Biochemist: The target is the phage XkdN-like protein from Exiguobacterium: MANQSLIEKLLKRQEEEVKVEVELKGLADTPFYVKLDKALYKELEKEASQTQGEKELPHSVYVERLDALVVVRSLHDHNENPVFTGELYEALGTWDATEIVKKVVTLAEELVIHQAAKECLGFIRLDKVKKENDALKN

The starting antibody Fv is: VH: QVQLVQSGAEVKKPGASVKVSCKAFGYNFTRGNMHWVRQAPGQGLEWVGWINLVLGQTRYAQKFQGRVTMTRDTSISTAYMELSRLRSDDTAVYYCARVLWINEELTVSWGQGTMVTVSS VL: DIQMTQSPSSVSASVGDRVTIACQASQYISDQLNWYQQRPGKAPQLLIYKASTLQSGVPSRFSGSGSGTDFTLTINSLQPEDFATYYCQQQFSLPYTFGGGTKLEIK

Predicted structure:
């Protein structure tokens, strides 16, 4: 009974959608979605770690890049279309995720997106109702 | 299909200015950037700058800052590049290129090029 | 400014050959690398953007790969119309910069 229930849960998990709904009222009253699975996250880690040659990045540079990549690559609108697009990047004159986030995303919005990203990856969820009651931070 | 037609070849003396035009057919300036790229004879491509076709915002390569002015006239779907205080090393073919992102697809359309010759 | 280094500067090849052209950025540019083809006397044309995405209408014998700083363009089964000069170009940050070009000549 317990072993069969665990097997069923593990099998169901491979079909689970990895997206989390968020509210970003500074941008729109419609819902947004953060979409981030393990495969995408590993791609972003690889991208964030890129250097010229064999030298490793300072950890702070790596973290800044990864945090920005998560924001720009995971955020989708209510139709589940990407929020950050090549048209936006061309208008801003930069494709550097760190510069994009610096220019057009508030610190409060980053926090919301990153908490949702952690939830997508199966880390500790924060109670979003309690965070919304504390939404004066937004 | 979008077609970009540039103004004709120019011969200029050092110290003069040149203004190259780039007229779009089959596209009104409602989205995207117009880039300007030059190519000296027998050499590679060099980015000069761009103008946002809707907002008119510009960005120039540092090398040209203070000598180049990019403008557009949306009523006639035409972009312009003016380069002042010309030198012999400004001799090149000058291309306009429209850069447009739609549905995450990139489209780049090029003008035929305008030869600018700077000689004494 | 981000310098783009292409190699080789020229290559001589025959129809049907496989050709690989390398492009290296002086710093991280993500996947924001484009490849252009320029035939003699003509304007450049976009082949590949975002390192590996073929522009609509580009033959599948062209492919691109890489991210970060090291990128390649591969032409499988070279055709007569492929003899041209190829440029890489980064669009990661201003000023946008091009590689020095690779001239592909018929043997």
């Amino acid at each position: 009974m317990a072993n069969q229930s665990l097997i069923e849960k593990l099998l169901k998990r491979q079909e689970e959608e990895v997206k989390v709904e968020v509210e970003l009222k500074g941008l729109a009253d419609t819902p947004f979605y953060v979409k981030l699975d393990k495969a995408l996250y590993k791609e972003l880690e690889k991208e964030a770690s890129q250097t010229q040659g064999e030298k490793e990045l300072p950890h702070s540079v790596y973290v800044e890049r990864l945090d920005a990549l998560v924001v720009v690559r995971s955020l989708h609108d209510h139709n589940e279309n990407p929020v950050f697009t090549g048209e936006l990047y061309e208008a801003l004159g930069t494709w550097d995720a760190t510069e994009i986030v610096k220019k057009v995303v508030t610190l409060a919005e980053e926090l919301v997106i990153h908490q949702a990203a952690k939830e997508c990856l199966g880390f500790i969820r924060l109670d979003k109702v309690k965070k919304e009651n504390d939404a004066l931070k937004n | 299909q979008v077609q970009l037609v540039q103004s004709g070849a120019e011969v200029k003396k050092p110290g003069a200015s040149v203004k190259v035009s780039c007229k779009a057919f089959g596209y009104n300036f409602t989205r995207g950037n117009m880039h300007w790229v030059r190519q000296a004879p027998g050499q590679g491509l060099e980015w000069v700058g761009w103008i946002n076709l809707v907002l008119g915002q510009t960005r120039y390569a540092q090398k040209f800052q203070g000598r180049v002015t990019m403008t557009r006239d949306t009523s006639i779907s035409t972009a312009y590049m003016e380069l002042s205080r010309l030198r012999s090393d400004d001799t090149a073919v000058y291309y306009c290129a429209r850069v447009l992102w739609i549905n995450e697809e990139l489209t780049v359309s090029w003008g035929q090029g305008t030869m600018v010759t700077v000689s004494s | 400014d981000i310098q783009m280094t292409q190699s080789p500067s020229s290559v001589s090849a025959s129809v049907g050959d496989r050709v690989t052209i390398a492009c290296q950025a002086s710093q991280y540019i993500s996947d924001q690398l484009n490849w252009y083809q320029q035939r003699p006397g003509k304007a450049p044309q976009l082949l590949i953007y975002k390192a590996s995405t073929l522009q609509s209408g580009v033959p599948s014998r062209f492919s691109g790969s890489g991210s970060g700083t090291d990128f390649t363009l591969t032409i499988n089964s070279l055709q007569p119309e492929d003899f041209a000069t190829y440029y890489c170009q980064q669009q990661f940050s201003l000023p946008y910069t091009f590689g020095g070009g690779t001239k592909l000549e018929i043997k």

Structural biologist: All the structures and binding changes here are computed predictions, unconfirmed by measurement.

Biochemist: With each chain numbered sequentially, H: for heavy and L: for light, the first trial pairs L:p.Ser30Tyr with L:p.Phe92Tyr. Does that make a better or a worse binder?

Structural biologist: Neither; predicted binding stays comparable, so neither swap is kept. L:Ser30 hydrogen-bonds to the target's Glu47, whereas L:Tyr30 rests against that residue and bonds to its backbone. L:Tyr92 keeps the phenylalanine's contacts with target Trp95 and Asp96. Elsewhere, L:Tyr96 gains a hydrogen bond to target Glu90, while L:Tyr28 and L:Thr69 lose contacts.

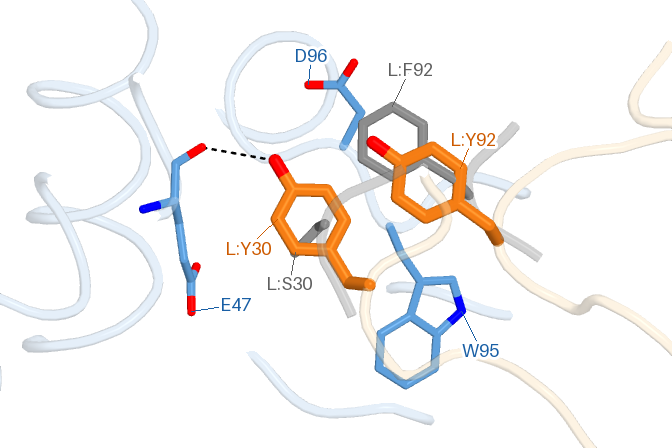
L:p.Ser30Tyr and L:p.Phe92Tyr, with old side chains gray, new ones orange, and target Glu47, Trp95 and Asp96 blue. Only one of the repeated predictions is pictured each time, with dashes for its possible hydrogen bonds; only those that persist from model to model count as bonds in the text.

Biochemist: Which way does L:p.Phe92Tyr alone shift affinity?

Structural biologist: Upward, by prediction, making this the best design so far. Either ring lies against target Trp95 and Asp96, with a backbone-to-backbone hydrogen bond to Trp95. L:Tyr96 again gains its bond to target Glu90, which may help, and L:Tyr28 leaves target Arg65. The comparison suggests that L:Tyr30 cancels the benefit in the first trial.

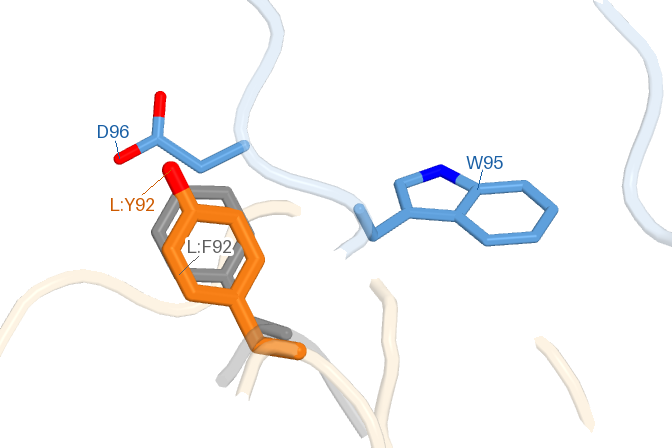
L:p.Phe92Tyr beside target Trp95 and Asp96.

Biochemist: What is the predicted consequence of H:p.Trp101Glu?

Structural biologist: Decline, and a steep one, so the tryptophan stays. In CDR-H3, H:Trp101 spreads across target Gly86, Glu87, Glu90 and Trp95. The variant cannot be placed reliably, but glutamate probably gives up that broad packing while bringing negative charge toward two acidic residues.

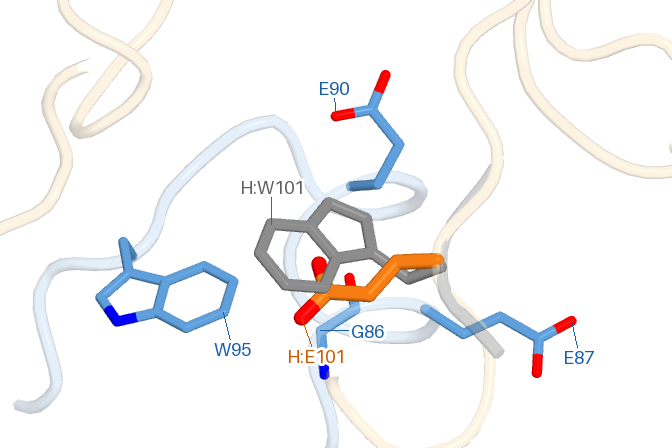
H:p.Trp101Glu laid onto the earlier design's pose, with target Gly86, Glu87, Glu90 and Trp95.

Biochemist: Does combining L:p.Asp31Lys with L:p.Tyr96Phe hurt or help?

Structural biologist: Neither, in the prediction, and the pair is dropped. Position L:31 makes no lasting target contact with either charge. Lacking the hydroxyl, L:Phe96 loses the hydrogen bond to target Glu90 and settles against target Gly93. L:Gln91 picks up a bond to that glutamate, perhaps compensating.

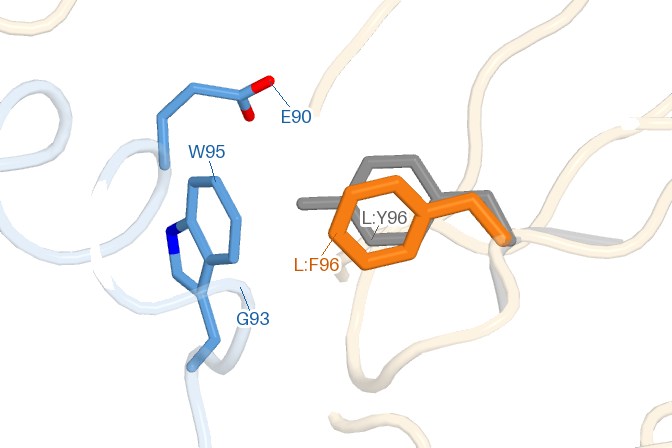
L:p.Tyr96Phe with target Glu90, Gly93 and Trp95.

Biochemist: How does L:p.Ser93Asn look for binding?

Structural biologist: Promising: predicted binding improves, and the swap is carried forward. In CDR-L3, L:Ser93 only grazes target Gly93 and Thr94, whereas asparagine hydrogen-bonds to Thr94. A longer polar side chain seems better able to reach this loop.

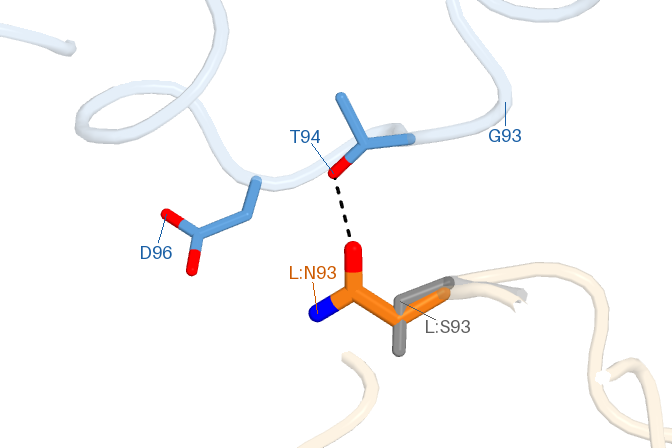
L:p.Ser93Asn with target Gly93, Thr94 and Asp96.

Biochemist: Would L:p.Ser30Val leave binding unaffected?

Structural biologist: Yes, essentially, as modelled, so serine stays. In the best design so far, this CDR-L1 serine just brushes target Glu47. Valine packs against it and framework L:Thr69 meets target Gln52, but the extra contact brings no evident advantage.

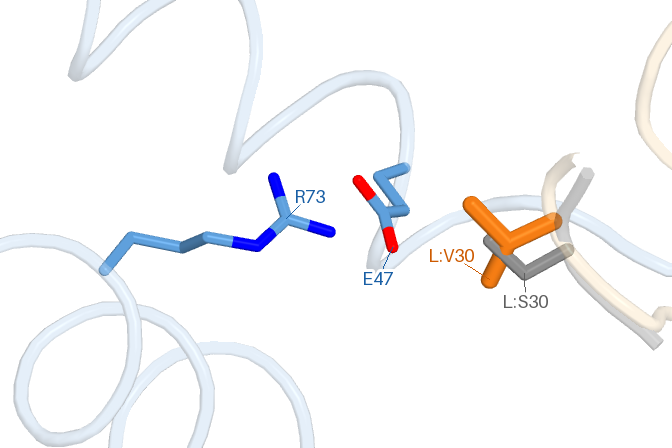
L:p.Ser30Val with target Glu47 and Arg73.

Biochemist: Do H:p.Val99Ser and H:p.Glu104Arg together make a better or a worse binder?

Structural biologist: A far worse one, by prediction, and both are discarded. At H:99, packing against target Glu90 gives way to a hydrogen bond. H:Glu104 touches target Thr85 and bonds to the backbone of target Gly86, while arginine lies against target Pro82 instead. Lost packing or the charge reversal could be responsible; this trial cannot separate the swaps.

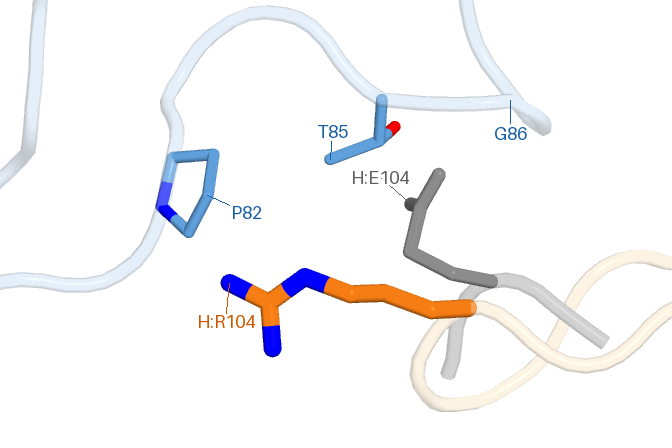
H:p.Glu104Arg with target Pro82, Thr85 and Gly86.

Biochemist: Where does affinity go with H:p.Asn33Thr plus L:p.Asn93Lys?

Structural biologist: It is expected to rise, and this becomes the best design so far. L:Lys93 trades the hydrogen bond to target Thr94 for packing, and its long, positive side chain forms salt bridges with target Asp96 and Glu99. H:Thr33 keeps packing and a hydrogen bond with target Glu90, but loses asparagine's bond to that backbone. H:Trp50 and H:Asn52 now engage target Ala91, and L:Tyr96 packs against target Glu90, while H:Glu104 leaves target Thr85. The charge pairing is a plausible reason, though neither swap can take sole credit.

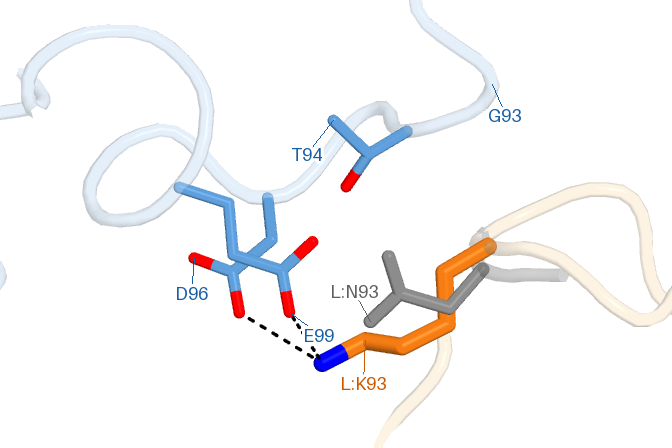
L:p.Asn93Lys with target Gly93, Thr94, Asp96 and Glu99.

Biochemist: What effect is predicted for L:p.Tyr92Trp?

Structural biologist: None, or nearly, so tyrosine remains. Tryptophan preserves the backbone bond to target Trp95 and the packing against target Trp95 and Asp96. The larger ring apparently fits without adding anything.

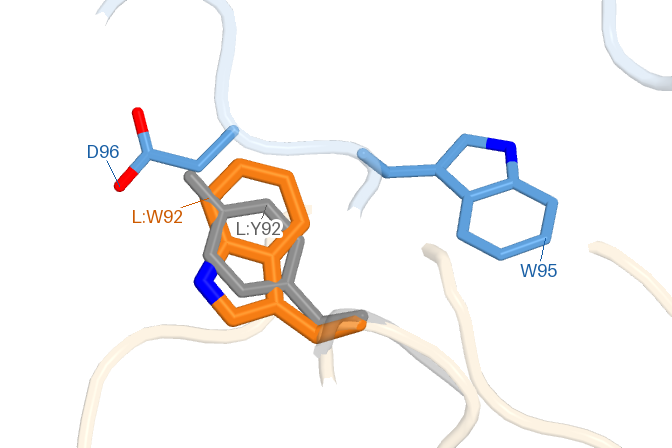
L:p.Tyr92Trp beside target Trp95 and Asp96.

Biochemist: Does L:p.Tyr92Thr help or hurt?

Structural biologist: It hurts predicted binding badly and is not kept. The backbone bond survives, but the packing against target Trp95 and Asp96 disappears, as does the salt bridge from L:Lys93 to target Glu99. The ring probably both covers this loop and helps position the neighboring lysine.

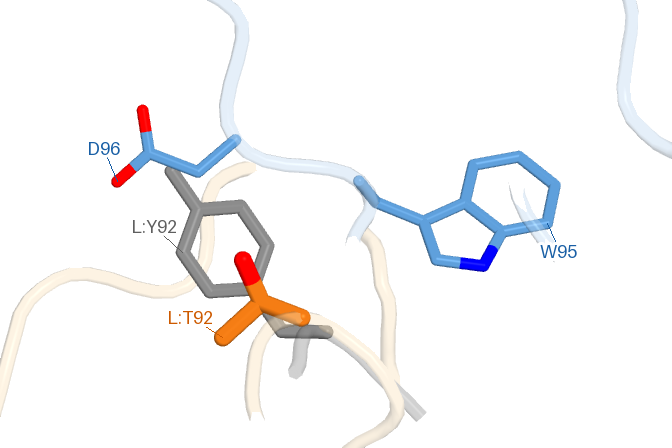
L:p.Tyr92Thr beside target Trp95 and Asp96.

Biochemist: How does H:p.Arg31Asn look?

Structural biologist: Poor; modelled binding deteriorates, so arginine stays. In CDR-H1, H:Arg31 forms a salt bridge with target Glu87, which the shorter, neutral asparagine hardly reaches. Contacts with target Ala91 and Glu90 also thin out, and gains at target Thr85 and Glu47 apparently fail to compensate.

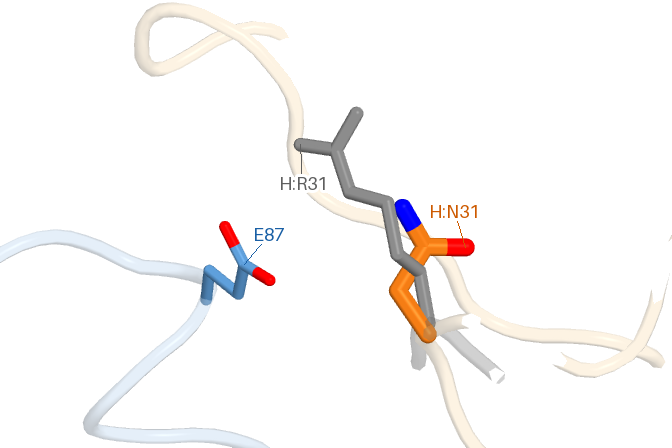
H:p.Arg31Asn with target Glu87.

Biochemist: Is binding unaffected by H:p.Glu104Arg together with L:p.Tyr92Ile?

Structural biologist: No, it is predicted to drop sharply, and neither is kept. H:Glu104 normally bonds to the backbone of target Gly86, and L:Tyr92 covers target Trp95 and Asp96. The variant has no trustworthy modelled position, so its contacts are unknown. Losing the ring echoes the threonine trial, but the arginine may contribute too.

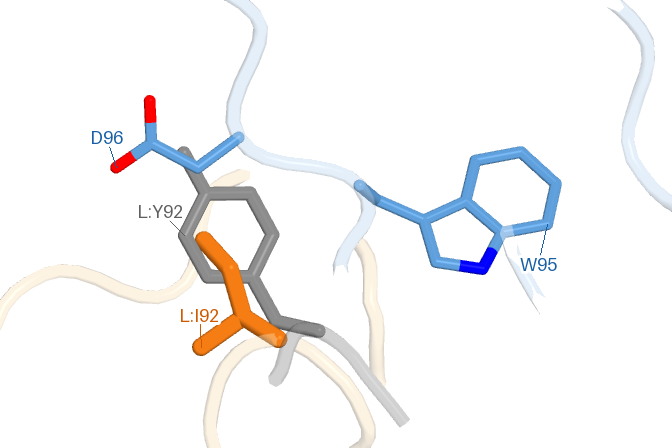
L:p.Tyr92Ile laid onto the earlier design's pose, with target Trp95 and Asp96.

Biochemist: Is the binder better or worse with H:p.Glu104Asp?

Structural biologist: Neither; it is computed to be comparable, and glutamate stays. The shorter aspartate loses the bond to target Gly86 and finds no stable partner, while L:Gln91 gains a hydrogen bond to target Glu90. The lost bond therefore looks dispensable, at least when the negative charge remains.

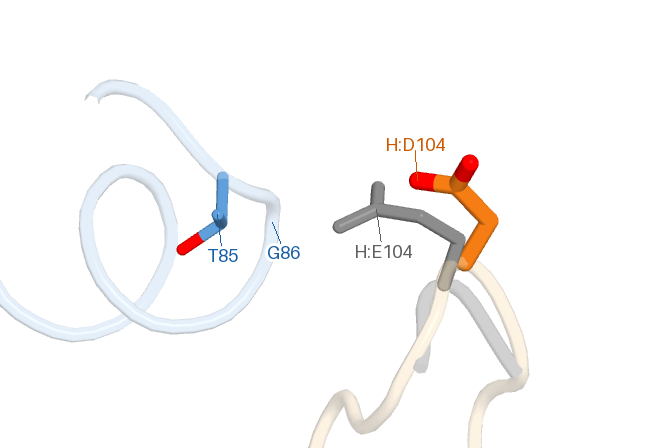
H:p.Glu104Asp with target Thr85 and Gly86.

Biochemist: In which direction does H:p.Arg31Glu move affinity?

Structural biologist: Downward, by prediction, so it is set aside. The salt bridge to target Glu87 vanishes, and glutamate holds no consistent contact, although contacts with target Thr85 and Glu47 return elsewhere. Since neutral asparagine also fares worse, losing the bridge may be explanation enough, without invoking repulsion.

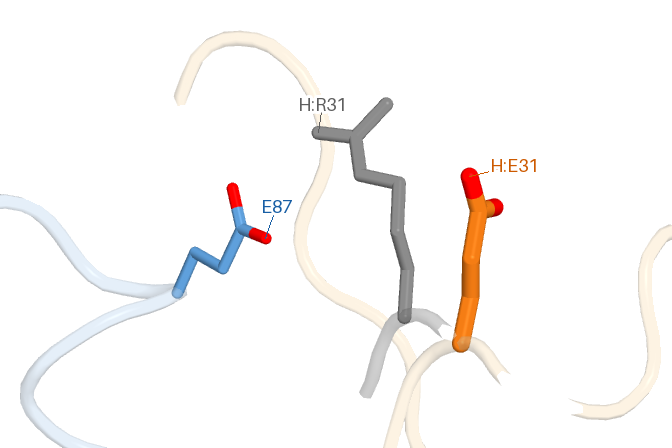
H:p.Arg31Glu with target Glu87.

Biochemist: What verdict describes the prediction for H:p.Thr33Asn with L:p.Leu94Gln?

Structural biologist: Decline, so neither is adopted. H:Asn33 regains its bond to the backbone of target Glu90, and L:Gln94 keeps leucine's backbone bond and packing with target Gly93. However, H:Trp50 and H:Asn52 release target Ala91, and L:Tyr96 shifts its hydrogen bond from target Glu90 to Gly93. Those losses may matter, but cannot be assigned to either swap alone.

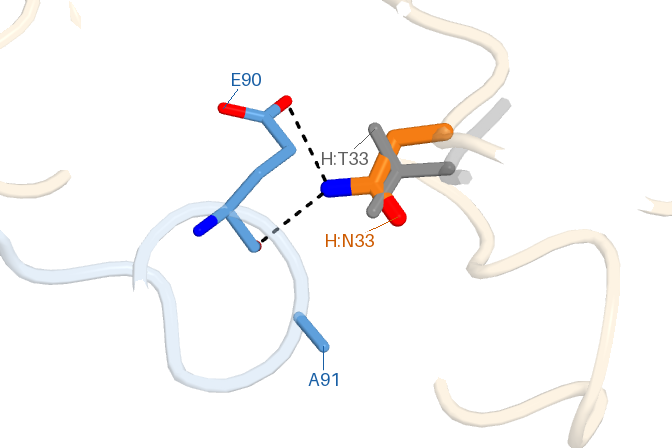
H:p.Thr33Asn with target Glu90 and Ala91.

Biochemist: Which design comes out best overall?

Structural biologist: The one from the eighth trial: VH: QVQLVQSGAEVKKPGASVKVSCKAFGYNFTRGTMHWVRQAPGQGLEWVGWINLVLGQTRYAQKFQGRVTMTRDTSISTAYMELSRLRSDDTAVYYCARVLWINEELTVSWGQGTMVTVSS VL: DIQMTQSPSSVSASVGDRVTIACQASQYISDQLNWYQQRPGKAPQLLIYKASTLQSGVPSRFSGSGSGTDFTLTINSLQPEDFATYYCQQQYKLPYTFGGGTKLEIK

It differs from the start by H:p.Asn33Thr, L:p.Phe92Tyr and L:p.Ser93Lys. Its predicted binding is far better, with moderate confidence in the modelled interface.

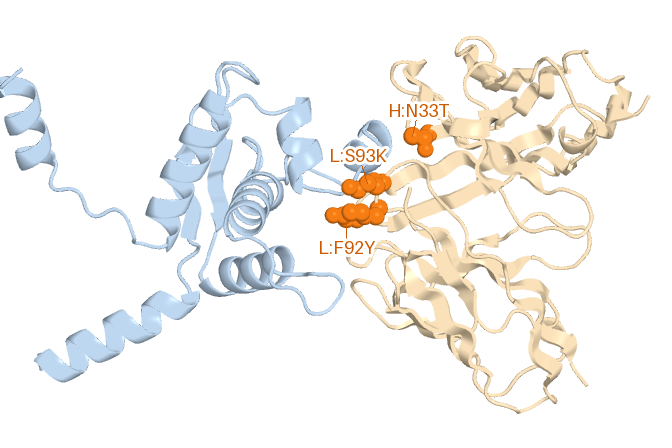
The whole final complex, with the target pale blue, the binder pale orange, and side chains that differ from the start as orange spheres.

Biochemist: What does this target want from a binder?

Structural biologist: The predictions favor aromatic packing around the target's Trp95 and positive charges facing the nearby acidic residues. That means tryptophan at H:101, tyrosine or tryptophan at L:92, and arginine at H:31 for target Glu87. Lysine at L:93, reaching target Asp96 and Glu99, is favored together with threonine at H:33. Target Glu90 sits among hydrogen bonds from H:Thr33, H:His35 and L:Tyr96, with H:Val99 packed against it, while the backbones of L:92 and L:94 pair with the target's loop.

They disfavor an acid at H:101, a small side chain at L:92, and giving up H:Arg31. Arginine at H:104 is suspect, though it appears only alongside other swaps, and extra packing at L:30 brings no predicted gain.